The starting design is a nanobody that sits against a loop and nearby helices of a nucleoid-associated protein from Planctomycetia.

Target sequence: MFGSLKNIGALTSLLGKREQIAKSVEKVLATLDQRRITVNAPDGSVTVVANGKSQVVSVSLAPAALAAAGSDEQARAALERTIAGAMAAAQVRAMEIARQEAQKEADALGVPELLSSIPGLIKK

Starting nanobody: QVQLQESGGGLVQAGGSLRLSCAASGNISSLQIVGWYRQAPGKERELVASISALGITNYADSVKGRFTISRDNAKNTVYLQMNSLKPEDTAVYYCAALKYYVYTSDWLSADDMNYWGQGTQVTVSS

The predicted pose of the binder on its target:
């Protein structure tokens, strides 16, 4: 037994809050794993799909883009830049969605420190 | 940062031709899309033609077969060759460019463009 009721109450509250945050982090991460973000290049050449954890799950190339890249080195370089740009855009959107999902969970539980408890969410 | 400057506008009789030029102050091959928009009095700005860094072109139905968009990376310039001009083609023509990808829509709208030129007047007399 601790020496005073103040110390016991403070420790119990900290442990309960830590457990609640840990379970909420698990819930958010599982939700993000299932989300799908689709990004299309504006000329229709490239489509990238990522999940809410910024992991690319597919890349699709249009036949016209493959034809252009196969016979023209400048078109090939442009396609490579388009793919890289589409991946970056998907990552940005995944981060925005991840922040929104975490904010929604934080609001529902009254736990504002949830956003700072998810690795890479805000600072990435 | 990219600056776009249009040239080649003017007055022309119906059936005539003009070539618009859009000179870019940066490396034009870094632009995802360069396009021409036009706005007639009392109408909304509409896409006329666009060309991507891959060379993929798109044309409004009203100009297909009459207008040709092309690009010259060495001169950092995009051209719009306008043939068989009609009075309905009378408008201010704007060059616009997209450096960043827009990934939420099947349609590339004027609101998505990062850079705009100041416009050049094309007037087609009957």
């Amino acid at each position: 037994m601790f020496g005073s009721l103040k110390n016991i109450g403070a420790l119990t509250s900290l442990l309960g809050k830590r457990e609640q945050i840990a379970k909420s982090v698990e819930k958010v991460l599982a939700t993000l794993d299932q989300r799908r973000i689709t990004v299309n290049a504006p000329d229709g050449s490239v489509t990238v799909v990522a999940n809410g954890k910024s992991q690319v799950v597919s890349v699709s190339l249009a036949p016209a883009a493959l034809a252009a890249a196969g016979s023209d080195e400048q078109a090939r370089a442009a396609l490579e830049r388009t793919i890289a740009g589409a991946m970056a855009a998907a990552q940005v959107r995944a981060m925005e969605i991840a922040r929104q999902e975490a904010q929604k969970e934080a609001d529902a539980l009254g736990v504002p420190e949830l956003l700072s408890s998810i690795p890479g969410l805000i600072k990435k | 940062q990219v600056q776009l400057q249009e040239s080649g506008g003017g007055l022309v009789q119906a059936g005539g031709s003009l070539r618009l030029s859009c000179a870019a102050s940066g490396n034009i091959s870094s632009l995802q899309i360069v396009g021409w928009y036009r706005q007639a009095p009392g109408k909304e700005r509409e896409l006329v033609a666009s060309i991507s860094a891959l060379g993929i072109t798109n044309y409004a139905d009203s100009v297909k077969g009459r207008f040709t968009i092309s690009r010259d990376n060495a001169k950092n310039t995009v051209y719009l060759q306008m043939n068989s001009l009609k009075p309905e083609d009378t408008a201010v023509y704007y060059c616009a460019a997209l450096k960043y990808y827009v990934y939420t829509s099947d349609w590339l709208s004027a609101d998505d463009m990062n850079y705009w030129g100041q416009g050049t007047q094309v007037t087609v007399s009957s």

Numbering runs sequentially along each chain, not by an antibody scheme. Binder Ile33, Leu98, Tyr101 and Leu108 gather around target Pro42, while binder Ser52 hydrogen-bonds to target Asp43. Binder Leu54 rests on target Ala75 and Leu79.

All structures and binding effects here are computed, not measured. Substitutions are always in the binder.

## Variant 1

Ile28 makes no steady contact, and Leu98 touches target Pro42. Should I28L with L98A be considered a gain-of-binding variant?

Prediction: Yes, a large gain, making this the running best.

Neither new residue holds the target, and Ile33 loses its contacts. However, Tyr101 gains a hydrogen bond to target Asp43, and Tyr103 meets target Gly85. The smaller alanine may let CDR3 settle differently, though neither substitution is tested alone.

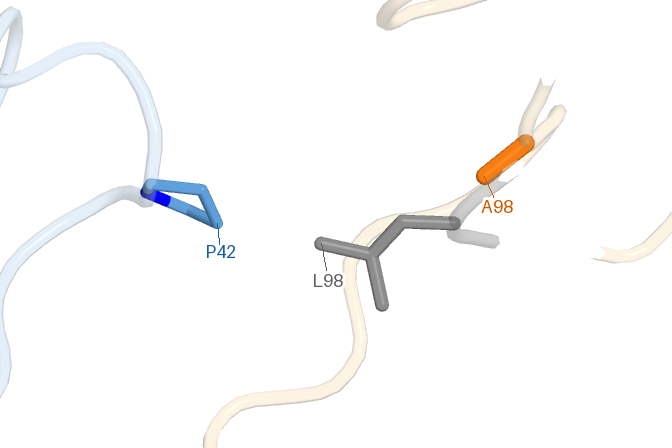
L98A beside target Pro42, with the old side chain gray, the new one orange and the target blue. These views use one predicted model apiece and draw its polar contacts as dashes; the discussion ignores those that don't recur across predictions.

## Variant 2

Ser52 bonds to target Asp43, Ala53 grazes target Ala78, and Trp107 touches target Pro42. Tyr103 covers target Val39 through Pro42, Gly85, Ala86 and Ala89. Do S52D, A53G, Y103F and W107Y leave the target bound more firmly?

Prediction: No, far less firmly.

No reliable pose emerges. Aspartate may repel target Asp43, and phenylalanine lacks tyrosine's hydrogen-bonding hydroxyl.

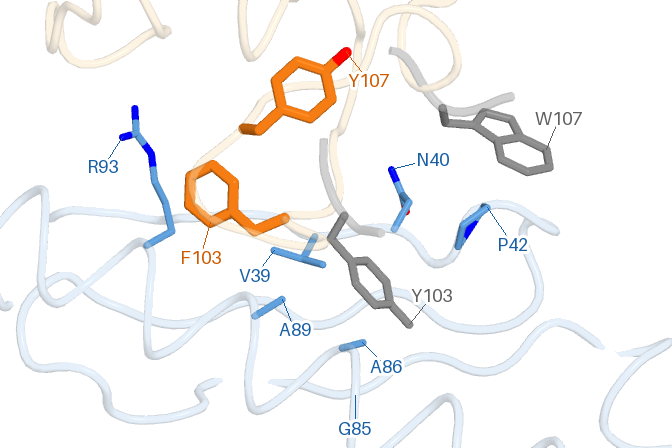
Y103F and W107Y with target Asn40, Pro42 and Ala86.

## Variant 3

Leu54 lies against target Ala75 and Leu79, and Tyr103 hydrogen-bonds to the target backbone at Thr82 and Ala86. For L54R with Y103F, which way does binding move?

Prediction: Sharply downward.

The binder's placement is uncertain. Putting a charge on a nonpolar patch plausibly compounds the missing hydroxyl.

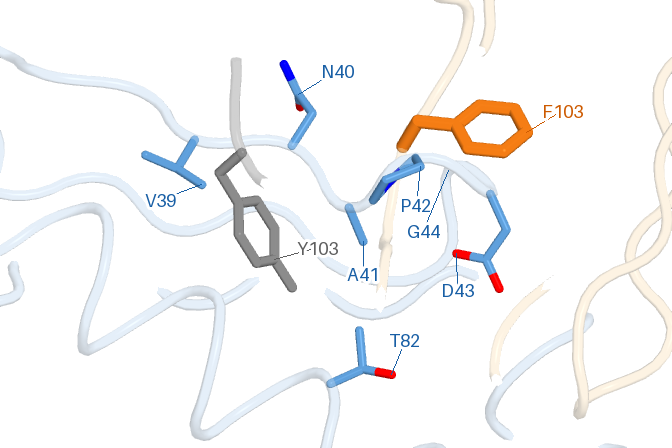
Y103F laid onto the earlier pose, near target Pro42 and Thr82.

## Variant 4

Ser29 and Ala53 only brush the target, Tyr101 bonds to target Asp43, and Tyr103 bridges loop and helix. Is S29G, A53P, Y101R and Y103N a downgrade from the running best?

Prediction: Yes, a severe downgrade.

The complex cannot be placed with confidence. Removing both rings probably strips away much of the packing around target Pro42.

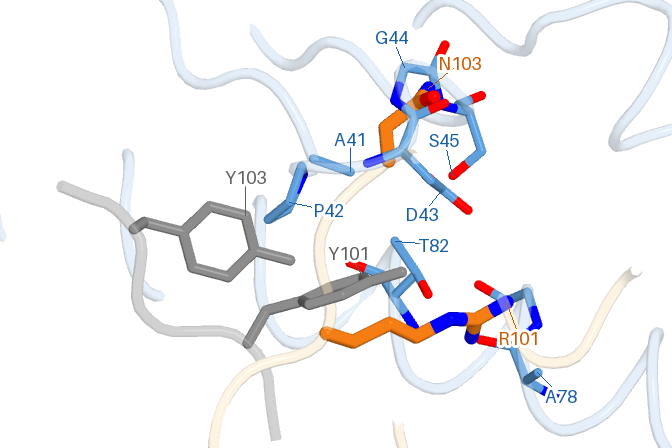
Y103N and Y101R laid onto the earlier pose, near target Pro42, Asp43 and Thr82.

## Variant 5

Gln32 touches target Arg81 and bonds to target Thr82. Leu54 meets target Leu79, while Tyr103 and Trp107 share target Pro42. Do Q32K, L54V, Y103F and W107Y gain binding?

Prediction: No, they lose heavily.

Without a dependable structure, the suspects are the lost hydroxyl and repulsion between lysine and target Arg81.

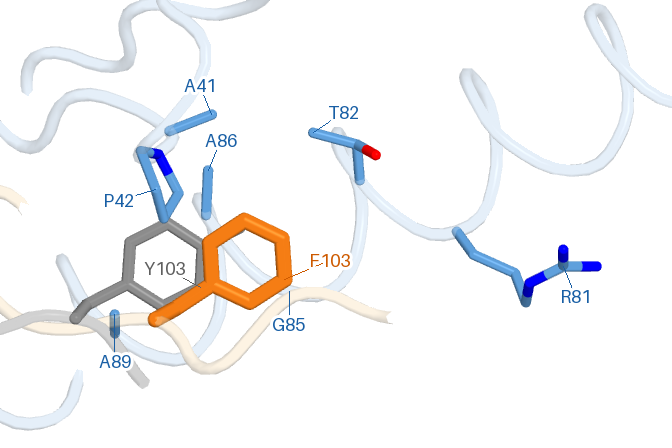
Y103F with target Pro42, Thr82 and Ala86.

## Variant 6

Gln32 contacts target Arg81 and Thr82, whereas binder Gly55, Ala110 and Asp111 have no steady partners. Would you expect Q32L, G55R, A110P and D111S to hold the target more firmly?

Prediction: Yes, more firmly, and all four join the running best.

Leu32 trades a hydrogen bond for packing against target Ala78 and Arg81, and Arg55 forms a salt bridge with target Asp72. Ser30 adds a backbone hydrogen bond to target Arg81. Nonpolar fit and charge pairing may both contribute.

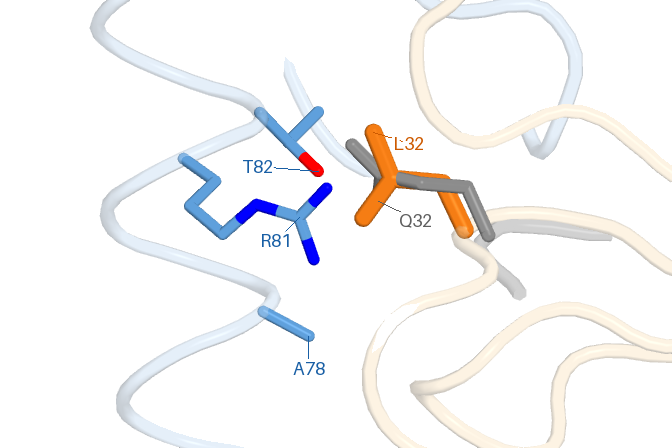
Q32L with target Ala78, Arg81 and Thr82.

## Variant 7

Ser30 bonds to target Arg81 and Ser52 to target Asp43. Tyr103 spans loop and helix, and Thr104 skims target Arg93. In which direction do S30G, S52Y, Y103F and T104L shift binding?

Prediction: Steeply downward.

No convincing arrangement appears. A bulky Tyr52 may crowd the target loop, and Phe103 again lacks the hydroxyl.

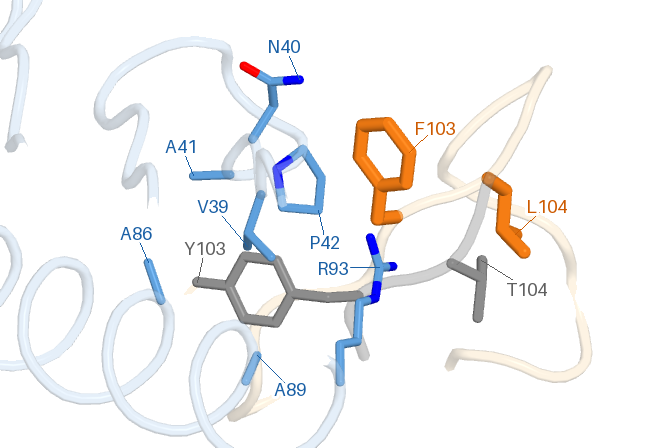
Y103F and T104L laid onto the earlier pose, near target Pro42, Ala89 and Arg93.

## Variant 8

Tyr100, Val102 and Asp106 lack lasting contacts, and Trp107 now only grazes target Pro42. Should Y100T, V102S, D106P and W107Y count as a downgrade?

Prediction: No, an upgrade, which becomes the running best.

Tyr107 leans on target Pro42 and hydrogen-bonds to the backbone of target Asn40, while Ser102 brushes the same proline. The new bond may help, as may stiffening of CDR3 by Pro106.

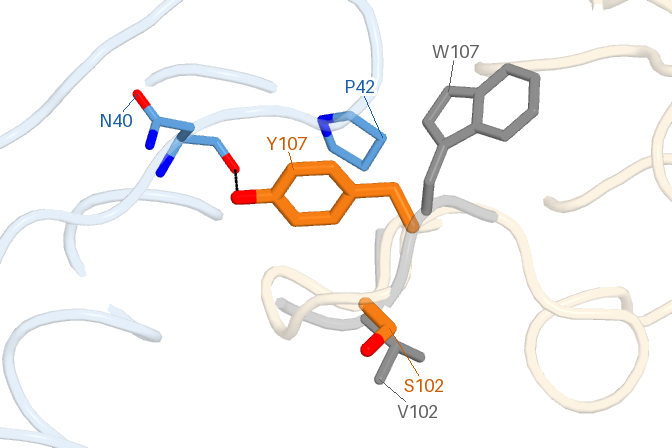
W107Y and V102S with target Asn40 and Pro42.

## Variant 9

Ser29 touches target Gln74, Ser52 and Tyr101 bond to target Asp43, and Tyr103 bonds to the helix backbone. Is S29T, S52T, Y101F and Y103L a gain-of-binding variant?

Prediction: No, a large loss.

The new contacts are unresolved, but both tyrosine hydroxyls and one ring are gone, probably undermining the interface's center.

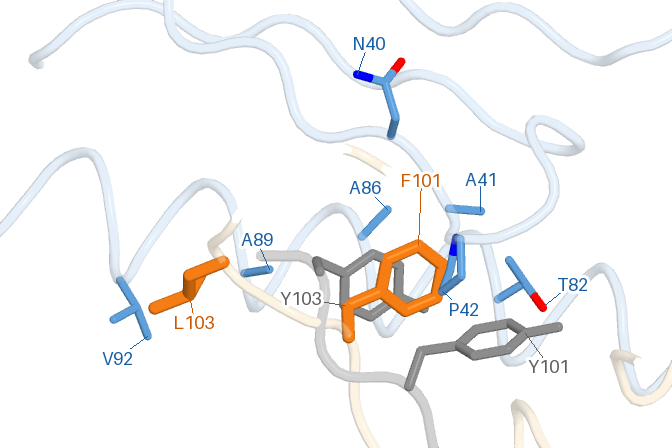
Y103L and Y101F with target Pro42, Thr82 and Ala86.

## Variant 10

Leu54 touches target Ala68, Ala75 and Leu79, while binder Tyr101, Tyr103 and Tyr107 surround target Pro42. Do L54V, Y101S, Y103F and Y107L grip more firmly than the running best?

Prediction: No, much less firmly.

All four replacements still touch the target, but the tyrosines' hydrogen bonds vanish, and binder Ser30 and Leu32 let go. Packing alone seems insufficient here.

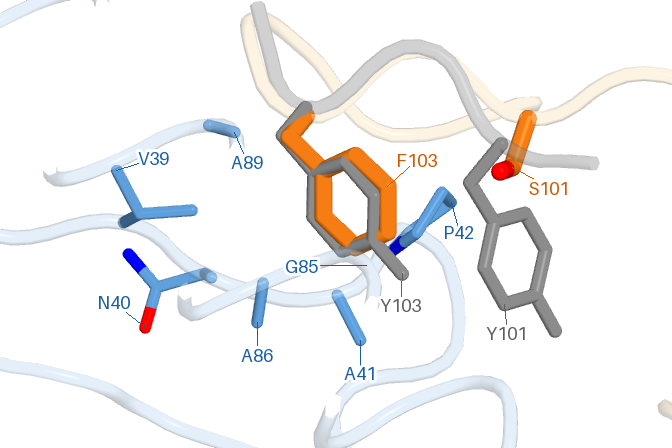
Y103F and Y101S with target Val39, Pro42 and Ala86.

## Variant 11

Ser29 and Ser30 meet target Gln74 and Arg81, respectively. Binder Ile56 covers target Asp43, Ser45 and Ala64, and binder Tyr107 bonds to target Asn40. Which way does binding go with S29R, S30D, I56V and Y107D?

Prediction: Downward.

Val56 reaches only target Asp43, Asp107 misses the backbone bond, and Tyr101 and Tyr103 each lose a hydrogen bond. These losses apparently outweigh Arg29's new backbone bond to target Arg81.

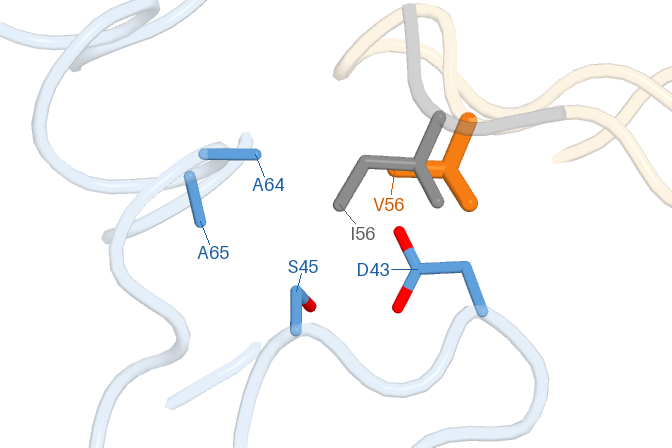
I56V with target Asp43, Ser45 and Ala64.

## Variant 12

Leu32 and Leu54 lie on the target's helical surface, and Tyr101 and Tyr103 link that surface to the loop. Are L32M, L54R, Y101F and Y103R a step down?

Prediction: Yes, a long way down.

No trustworthy pose results. Both arginines would face largely nonpolar patches, which likely accommodate charge poorly.

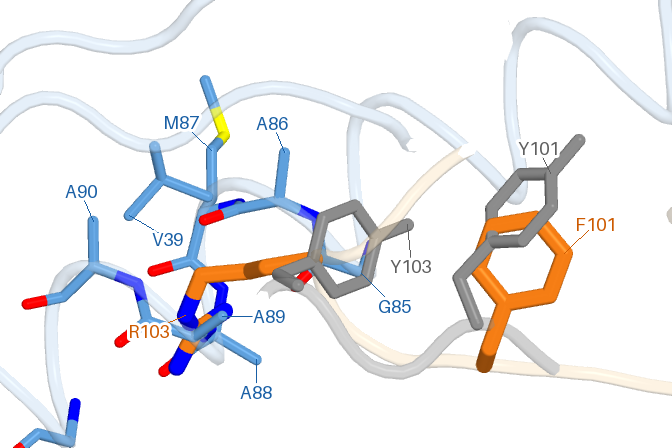
Y103R and Y101F laid onto the earlier pose, near target Val39, Ala86 and Ala89.

## Variant 13

Thr100 has no stable contact, while Tyr103 bonds to the backbone of target Thr82 and Ala86. Does T100G with Y103F gain binding?

Prediction: No, it loses binding.

Phe103 makes neither bond and now touches target Val39, Ala89 and Arg93. Binder Tyr101 and Tyr107 lose their hydrogen bonds too. This is the clearest suggestion that the hydroxyl positions CDR3, although glycine's flexibility could share the blame.

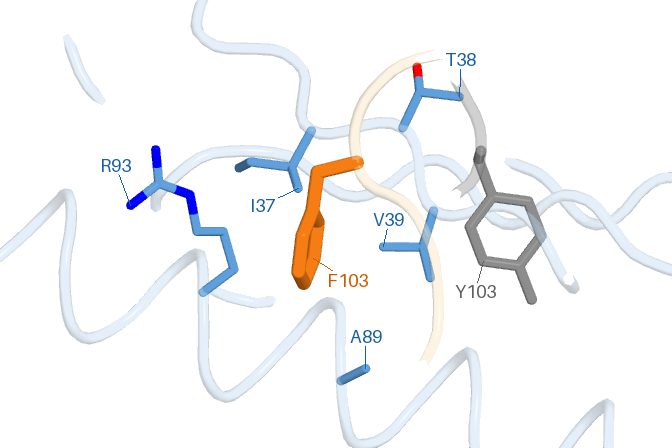
Y103F with the old binder laid onto the new pose, near target Val39, Ala89 and Arg93.

## Variant 14

Leu32 rests on target Ala78 and Arg81, and binder Ser52 bonds to target Asp43. Would L32V with S52T leave the target more firmly bound?

Prediction: No, far less firmly.

Thr52 keeps its bond, but Val32 loses steady contact, and Ser30 and Tyr107 lose hydrogen bonds. Valine may be too short, or threonine's extra methyl may nudge the binder aside.

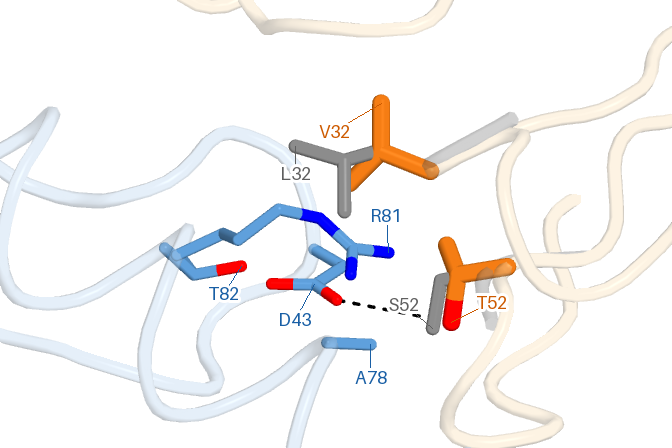
S52T and L32V with target Asp43, Ala78 and Arg81.

## Variant 15

Leu54 contacts target Ala68, Ala75 and Leu79, while binder Asn114 has no regular partner. For L54V with N114D, what is the direction of any change in binding?

Prediction: Essentially no change, so the running best stays.

Val54 finds target Ala65, Ala78 and Leu79. This alternative nonpolar packing may offset the contacts that binder Ile56 and Tyr103 lose.

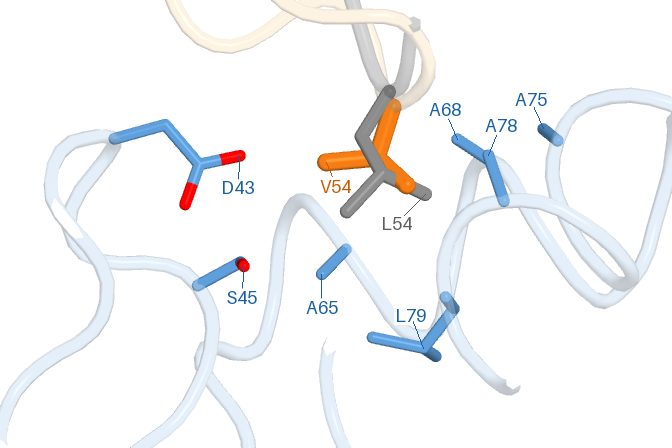
L54V with target Ala65, Ala68, Ala75, Ala78 and Leu79.

## Variant 16

Ser52, Ile56 and Tyr101 converge on target Asp43, and Leu54 touches target Leu79. Should S52N, L54F, I56E and Y101I be considered a downgrade?

Prediction: Yes, a major one.

The pose is too uncertain to read. Glutamate may repel target Asp43, and isoleucine cannot replace Tyr101's hydrogen bond.

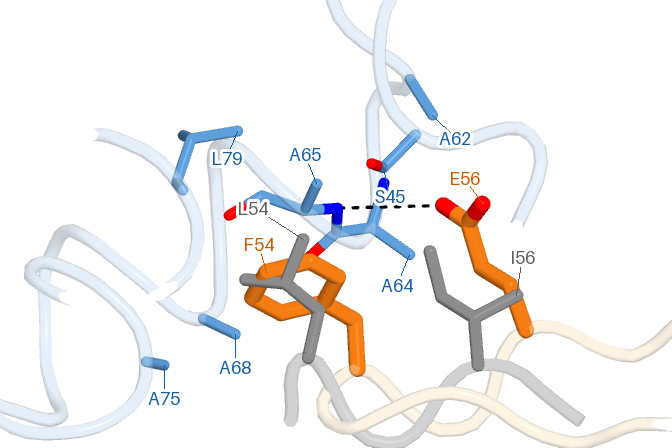
L54F and I56E with target Ser45, Ala64, Ala68 and Leu79.

## The resulting design

Variant 8 is the overall best, carrying I28L, Q32L, G55R, L98A, Y100T, V102S, D106P, W107Y, A110P and D111S. It is predicted to bind far better than the start, with moderate confidence in its interface.

Final sequence: QVQLQESGGGLVQAGGSLRLSCAASGNLSSLLIVGWYRQAPGKERELVASISALRITNYADSVKGRFTISRDNAKNTVYLQMNSLKPEDTAVYYCAAAKTYSYTSPYLSPSDMNYWGQGTQVTVSS

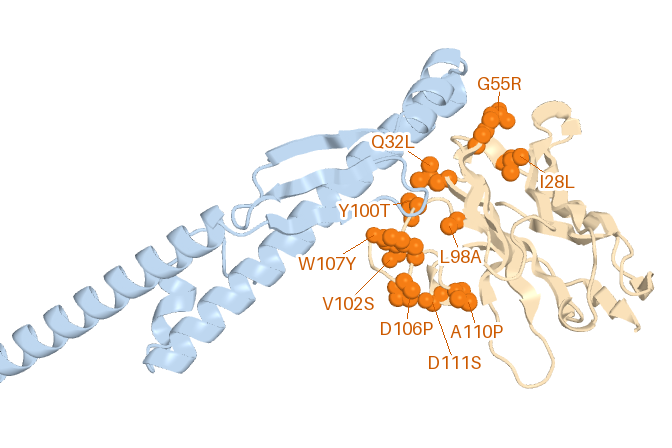
The whole final complex, with the target pale blue, the binder pale orange and side chains that differ from the start as orange spheres.

The predictions favor tyrosines at binder positions 101, 103 and 107, which pack around target Pro42 while hydrogen-bonding to target Asp43 and the target backbone. Tyr103 has the broadest footprint, and every variant replacing it fares worse, though none changes it alone.

Around that core, they favor a small hydrogen-bonding serine at binder position 52, leucine's reach at 32, isoleucine at 56 and an aliphatic side chain at 54, where valine also appears tolerated. Arg55 supplies a positive partner for target Asp72.

They disfavor removing the tyrosine hydroxyls, enlarging Ser52, shortening Leu32, placing acids beside target Asp43 and putting charges on the alanine-rich patches. Because the substitutions come in groups, each of these preferences remains an inference.